# Nanobody swaps against a halobacterial output domain-containing protein

Target, from Micrococcaceae: MPSSPSAEPAETFASSPIDDAVSACGVDGTEGVQVGDEGRSISISTEGAESSGAPYAALVCVLDELEVSDSIVSRMDSTRALDGNLSGEWGDFSASWGYHPDSGMNVVIEIADQR

Starting nanobody (the binder), numbered sequentially: QVQLVESGGGSVQAGGSLRLSCAASGNTIRVYAYGWFRQAPGKEREGVAALLRPFGPTYYADSVKGRFTVSLDNAKNTVYLQMNSLKPEDTALYYCAARSTSNVPDYFTPDNADYWGQGTQVTVSA

All structures and binding outcomes here are computed predictions, not laboratory measurements.

## I29D + Y32F + L52M

Does this variant improve, impair or maintain binding relative to the incumbent, the best design so far?

Result: It likely impairs binding, so the starting design stays.

In the starting binder, CDR1's Ile29 rests on target Asp70 and Ser74, Tyr32 on target Val60, and CDR2's Leu52 on target Tyr56. The variant cannot be placed confidently, leaving the cause unclear.

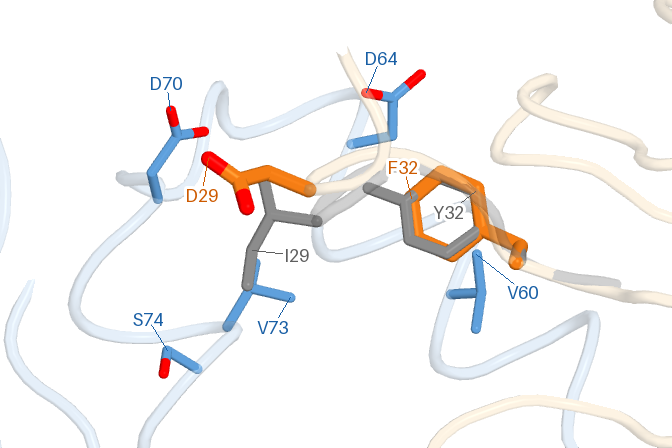
I29D + Y32F overlaid on the incumbent's pose near target Val60 and Asp70, with old side chains gray, new ones orange and target residues blue. Throughout, dashed lines are the polar contacts of just the one model drawn; only those that persist from model to model count as bonds in the text.

## R53K + F55M + V104T

Would these swaps mature affinity?

Result: No, predicted affinity stays about flat, and the incumbent stands.

Binder Lys53 preserves arginine's salt bridge to target Asp77. Binder Met55 keeps target Tyr99 but trades Tyr56 and Met105 for Thr79 and Arg80. In CDR3, Thr104 loses valine's contact with target Ala57, which binder Pro105 picks up. Gains and losses may cancel.

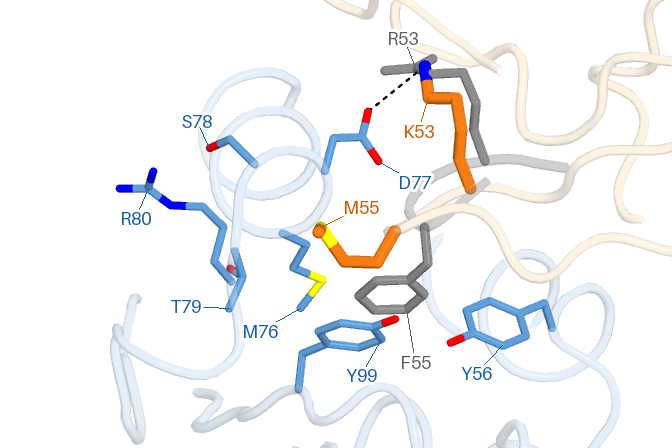
F55M + R53K near target Asp77, Thr79, Arg80 and Tyr99.

## I29Y + Y32F + Y59K

What is the verdict on this trio?

Result: It is predicted to be beneficial and becomes the incumbent.

Binder Tyr29 keeps only target Asp70, while Phe32, lacking tyrosine's hydroxyl, covers target Asp64 as well as Val60. In CDR2, Lys59 gives up tyrosine's hydrogen bond to target Glu47.

Binder Arg30 loses its bonds to target Val68 and Asp70, but binder Arg53 and Pro54 gain target Val73 and Leu63, respectively. Closer seating against the target's helices may explain the gain.

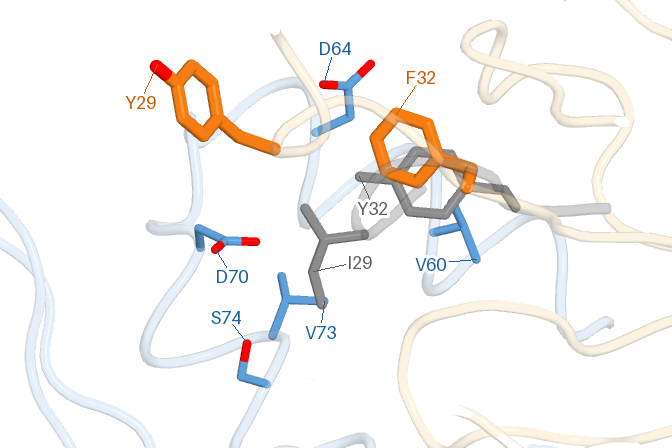
Y32F + I29Y beside target Val60, Asp64 and Asp70.

## L52R + R53E + D106P

Does this combination strengthen or weaken the complex?

Result: It greatly weakens the modelled complex and is dropped.

Binder Arg53 bridges target Asp70 and Asp77, so glutamate would plausibly be repelled. Arginine at binder 52 also puts charge where leucine meets target Tyr56, while binder Asp106 has no steady contact to lose. No reliable pose emerges.

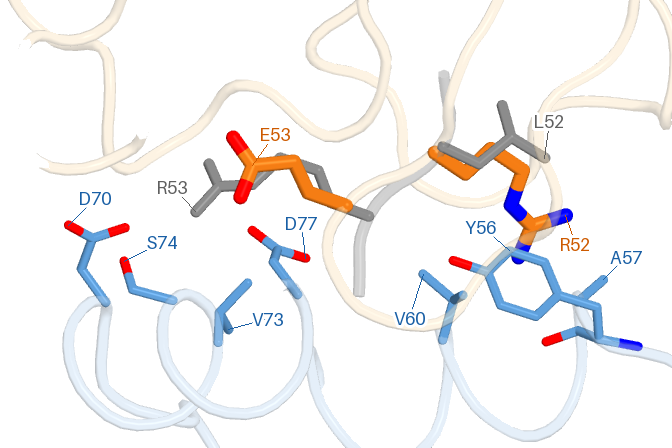
R53E + L52R overlaid on the incumbent's pose near target Tyr56, Asp70 and Asp77.

## L52Y + R53I + G56I

Will binding improve, decline or hold?

Result: It likely declines sharply, so the incumbent remains.

Isoleucine cannot form binder Arg53's salt bridges. The other swaps enlarge binder Leu52, against target Tyr56, and Gly56, which only grazes target Asp77. Lost charge or crowding could explain why the variant finds no convincing placement.

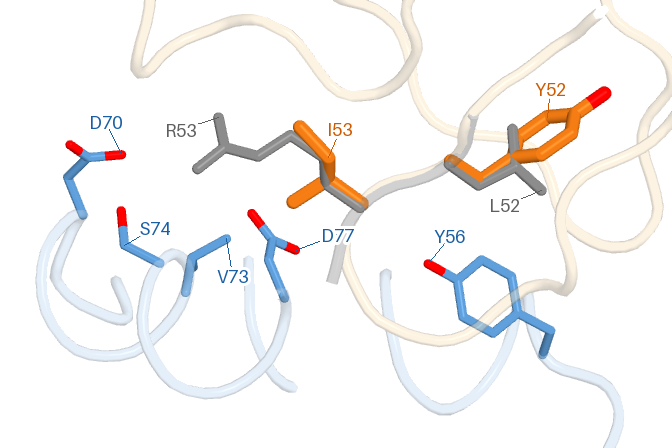
R53I + L52Y overlaid on the incumbent's pose beside target Tyr56, Asp70 and Asp77.

## P57T + S102H

Is this an affinity-maturing pair?

Result: No, predicted affinity erodes severely, and neither swap is kept.

Binder Pro57 lies against target Tyr56 and Met105, and CDR3's Ser102 hydrogen-bonds to target Asp64. Threonine may loosen CDR2, and histidine may not fit serine's space, but the variant's pose is too uncertain to tell.

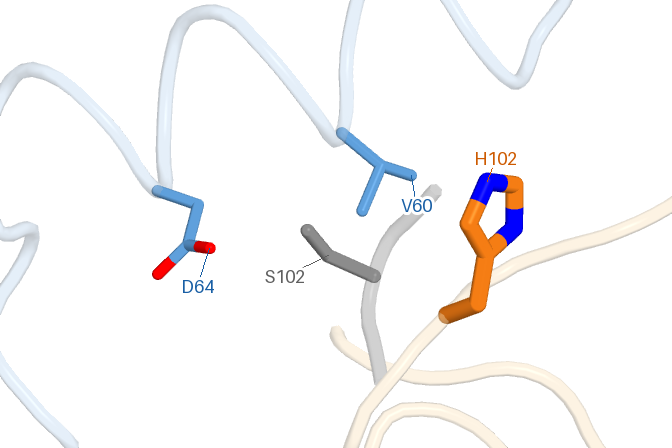
S102H overlaid on the incumbent's pose near target Val60 and Asp64.

## Y29D + Y107F

How does this pair fare?

Result: The prediction is beneficial, and both swaps carry forward.

Binder Asp29 still touches target Asp70, despite their like charges, and binder 107 makes no steady contact before or after. Binder Arg30 gains hydrogen bonds to the backbone of target Asp64 and Val68, which may outweigh the repulsion. Neither swap is isolated.

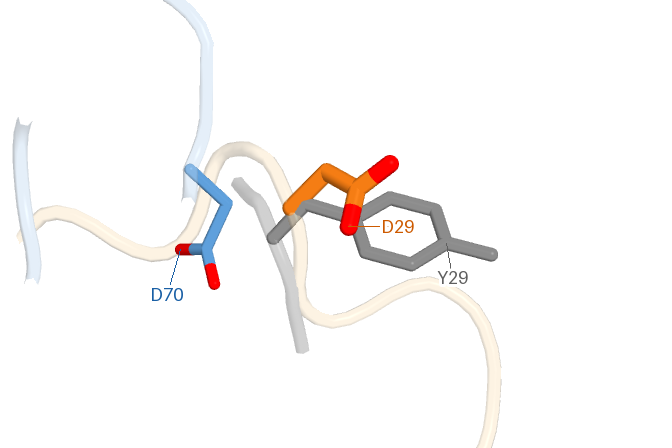
Y29D beside target Asp70.

## R30G + P54L

Is the complex stronger or weaker with these swaps?

Result: It is predicted to be far weaker, so the incumbent stays.

Glycine removes binder Arg30's backbone-binding side chain and its salt bridge to target Asp64. Leucine replaces the compact ring of binder Pro54, which nestles against target Leu63 and Met76. Either loss could account for the lack of a trustworthy pose.

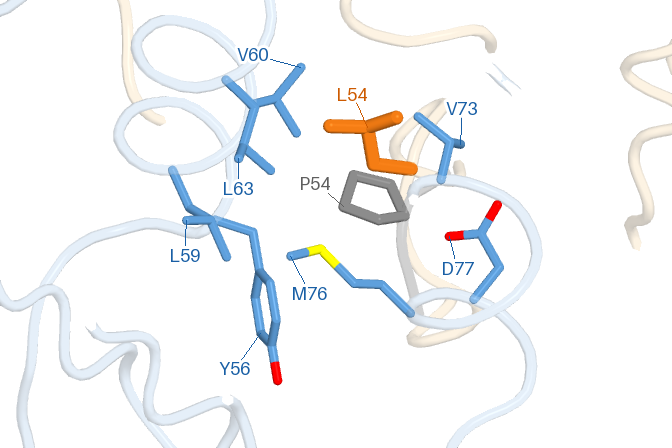
P54L among target Tyr56, Leu63 and Met76.

## L52H + S102R

Do these swaps improve, impair or maintain binding?

Result: They likely impair it heavily and are discarded.

Arginine might seem a natural partner for target Asp64, but it is much longer than binder Ser102, which already bonds there. Histidine also makes binder 52 more polar against target Tyr56. With no dependable pose, crowding and polarity remain guesses.

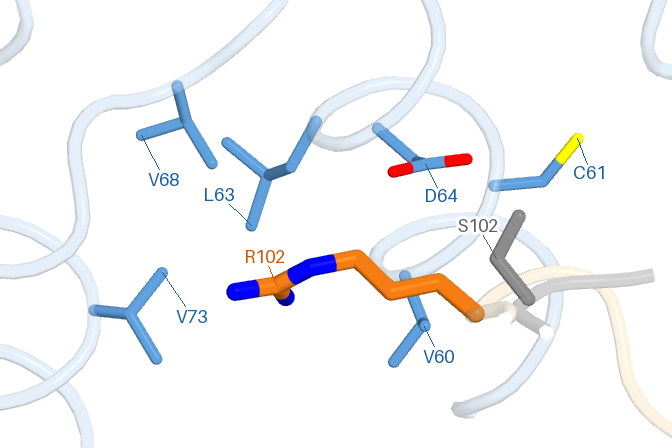
S102R near target Val60, Cys61 and Asp64.

## L52A + P54R

Would this variant mature affinity?

Result: No, expected affinity falls steeply, and the incumbent holds.

Alanine shortens binder Leu52's reach toward target Tyr56, while arginine brings charge to binder Pro54's nonpolar site at target Leu63 and Met76. Both could undermine CDR2's packing, and the binder's position becomes uncertain.

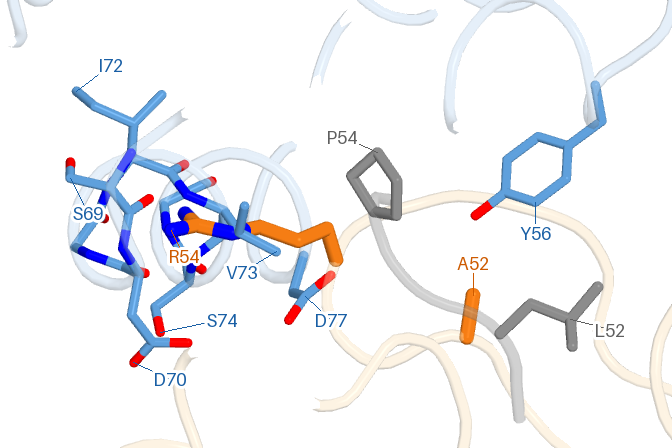
P54R + L52A overlaid on the incumbent's pose near target Tyr56, Val73 and Asp77.

## T28Q + L52F + P54K

What is the verdict on these three?

Result: They are predicted to be highly detrimental, and none is retained.

Binder Thr28 only brushes target Asp70, so the CDR2 swaps are likelier causes. Phenylalanine adds bulk against target Tyr56, and no well-defined pose survives. Leucine, arginine and lysine at binder 54 all accompany large losses, suggesting that proline's shape matters, although none is tested alone.

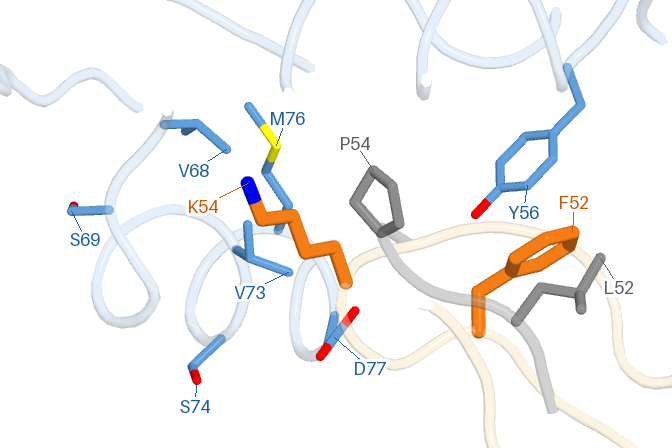
P54K + L52F overlaid on the incumbent's pose beside target Tyr56, Val73 and Met76.

## R30K + D106G

Does this pair strengthen or weaken the complex?

Result: It weakens it greatly in the prediction and is set aside.

Lysine keeps binder Arg30's charge but lacks the branched tip that can bond to target Asp64 and Val68 together. Binder Asp106 now touches target Tyr56 and hydrogen-bonds to target Ala57's backbone, so glycine may cost contacts too. The variant cannot be positioned reliably.

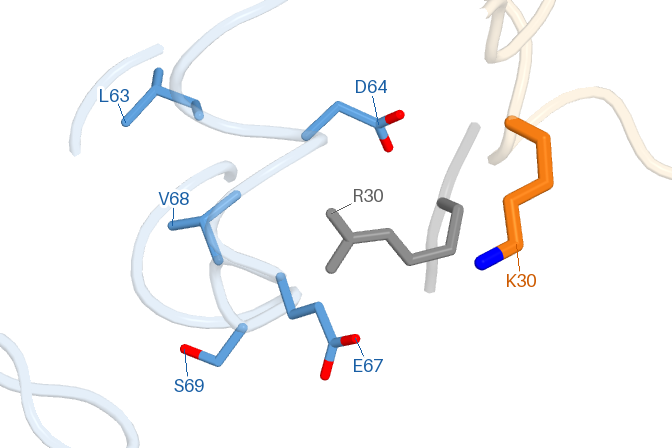
R30K near target Asp64, Glu67 and Val68.

## D29I + F32Y

Will binding rise, fall or hold?

Result: It likely falls a long way, leaving the incumbent in place.

These swaps restore the starting CDR1, removing the like-charge pairing with target Asp70 and returning a hydroxyl to the ring beside target Val60 and Asp64. No clear pose results. The hydroxyl may fit poorly, but the contacts do not explain so large a loss.

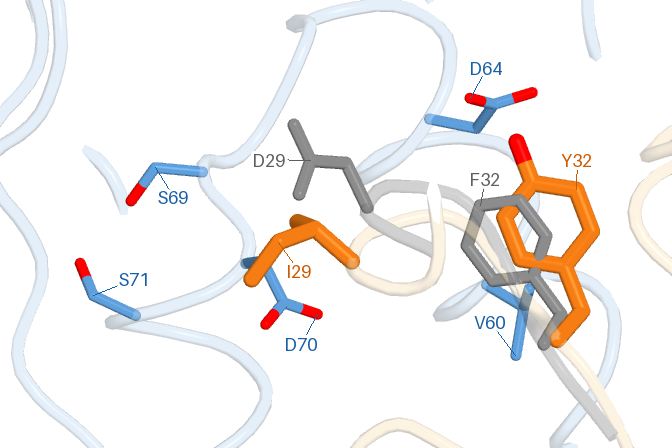
D29I + F32Y overlaid on the incumbent's pose near target Val60, Asp64 and Asp70.

## L52M + T101R

Are these affinity-maturing swaps?

Result: Yes, predicted affinity improves, and the variant becomes the incumbent.

Binder Met52 lies against target Tyr56 as leucine does, perhaps adapting better to the ring. CDR3's position 101 has no steady contact either way, though arginine could complement this acidic target from a distance. Binder Arg30 loses its bond to target Asp64's backbone, so the contacts leave the gain unexplained.

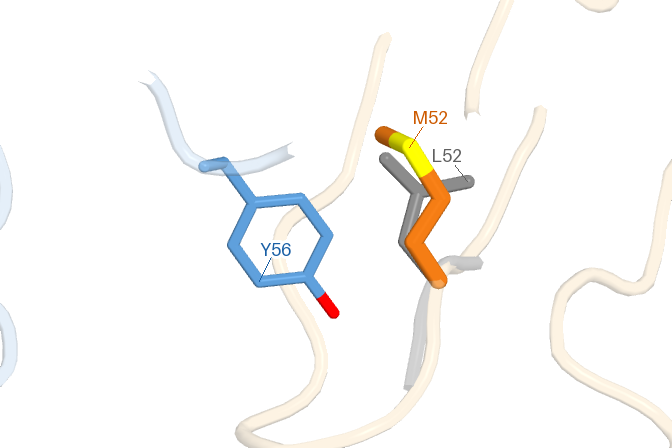
L52M against target Tyr56.

## F55L + S102N

How does this variant fare?

Result: It is expected to be strongly detrimental, so the incumbent stands.

Binder Phe55 fills a largely hydrophobic pocket lined by target Leu59, Met76, Thr79, Trp97, Tyr99, Met105 and Val107. Leucine may underfill it, although methionine is tolerated in an earlier background. Asparagine, like histidine and arginine, may be too large to mimic binder Ser102 at target Asp64. The pose is again uncertain.

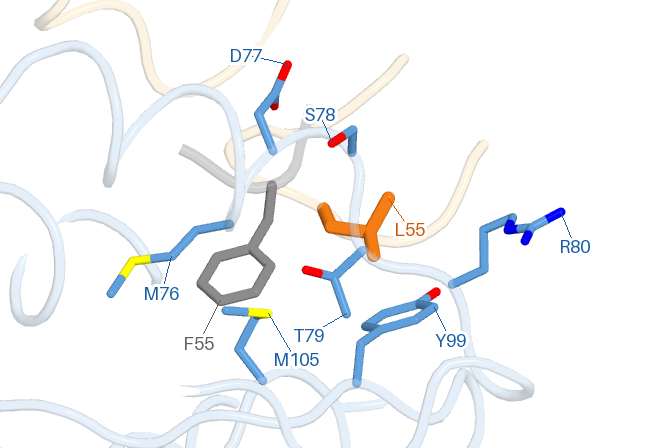
F55L near target Met76, Tyr99 and Met105.

## The final design

The best design overall is: QVQLVESGGGSVQAGGSLRLSCAASGNTDRVFAYGWFRQAPGKEREGVAALMRPFGPTKYADSVKGRFTVSLDNAKNTVYLQMNSLKPEDTALYYCAARSRSNVPDFFTPDNADYWGQGTQVTVSA

It carries I29D + Y32F + L52M + Y59K + T101R + Y107F and is predicted to bind far better than the start, with moderate confidence in the interface. Its first three swaps are exactly those that lose together on the starting design, so their value appears to depend on the surrounding sequence.

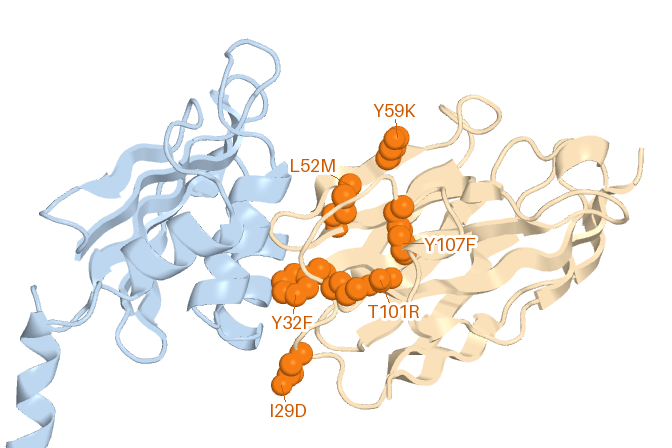
The final complex, with the target pale blue, the binder pale orange and side chains differing from the start as orange spheres.

## What this target wants

The predictions favor a hydrophobic CDR2 against the target's helices and strands: Phe55 in the pocket, compact Pro54 on target Leu63 and Met76, and Pro57 and flexible Met52 on target Tyr56. CDR1's Phe32 covers target Val60.

Around this core, they favor partners for the target's acids: binder Arg30 and small Ser102 at Asp64, a positive residue at binder 53 for Asp77 (arginine also reaches Asp70), and framework Asn74 hydrogen-bonding to Asp77. Binder Asp29 is accepted despite its acidic neighbor.

They disfavor variants that replace binder Arg30 or Pro54, remove the positive charge at 53, enlarge Ser102, or put aromatic, charged or tiny residues at 52. Because every variant combines swaps, these preferences are inferences rather than isolated effects.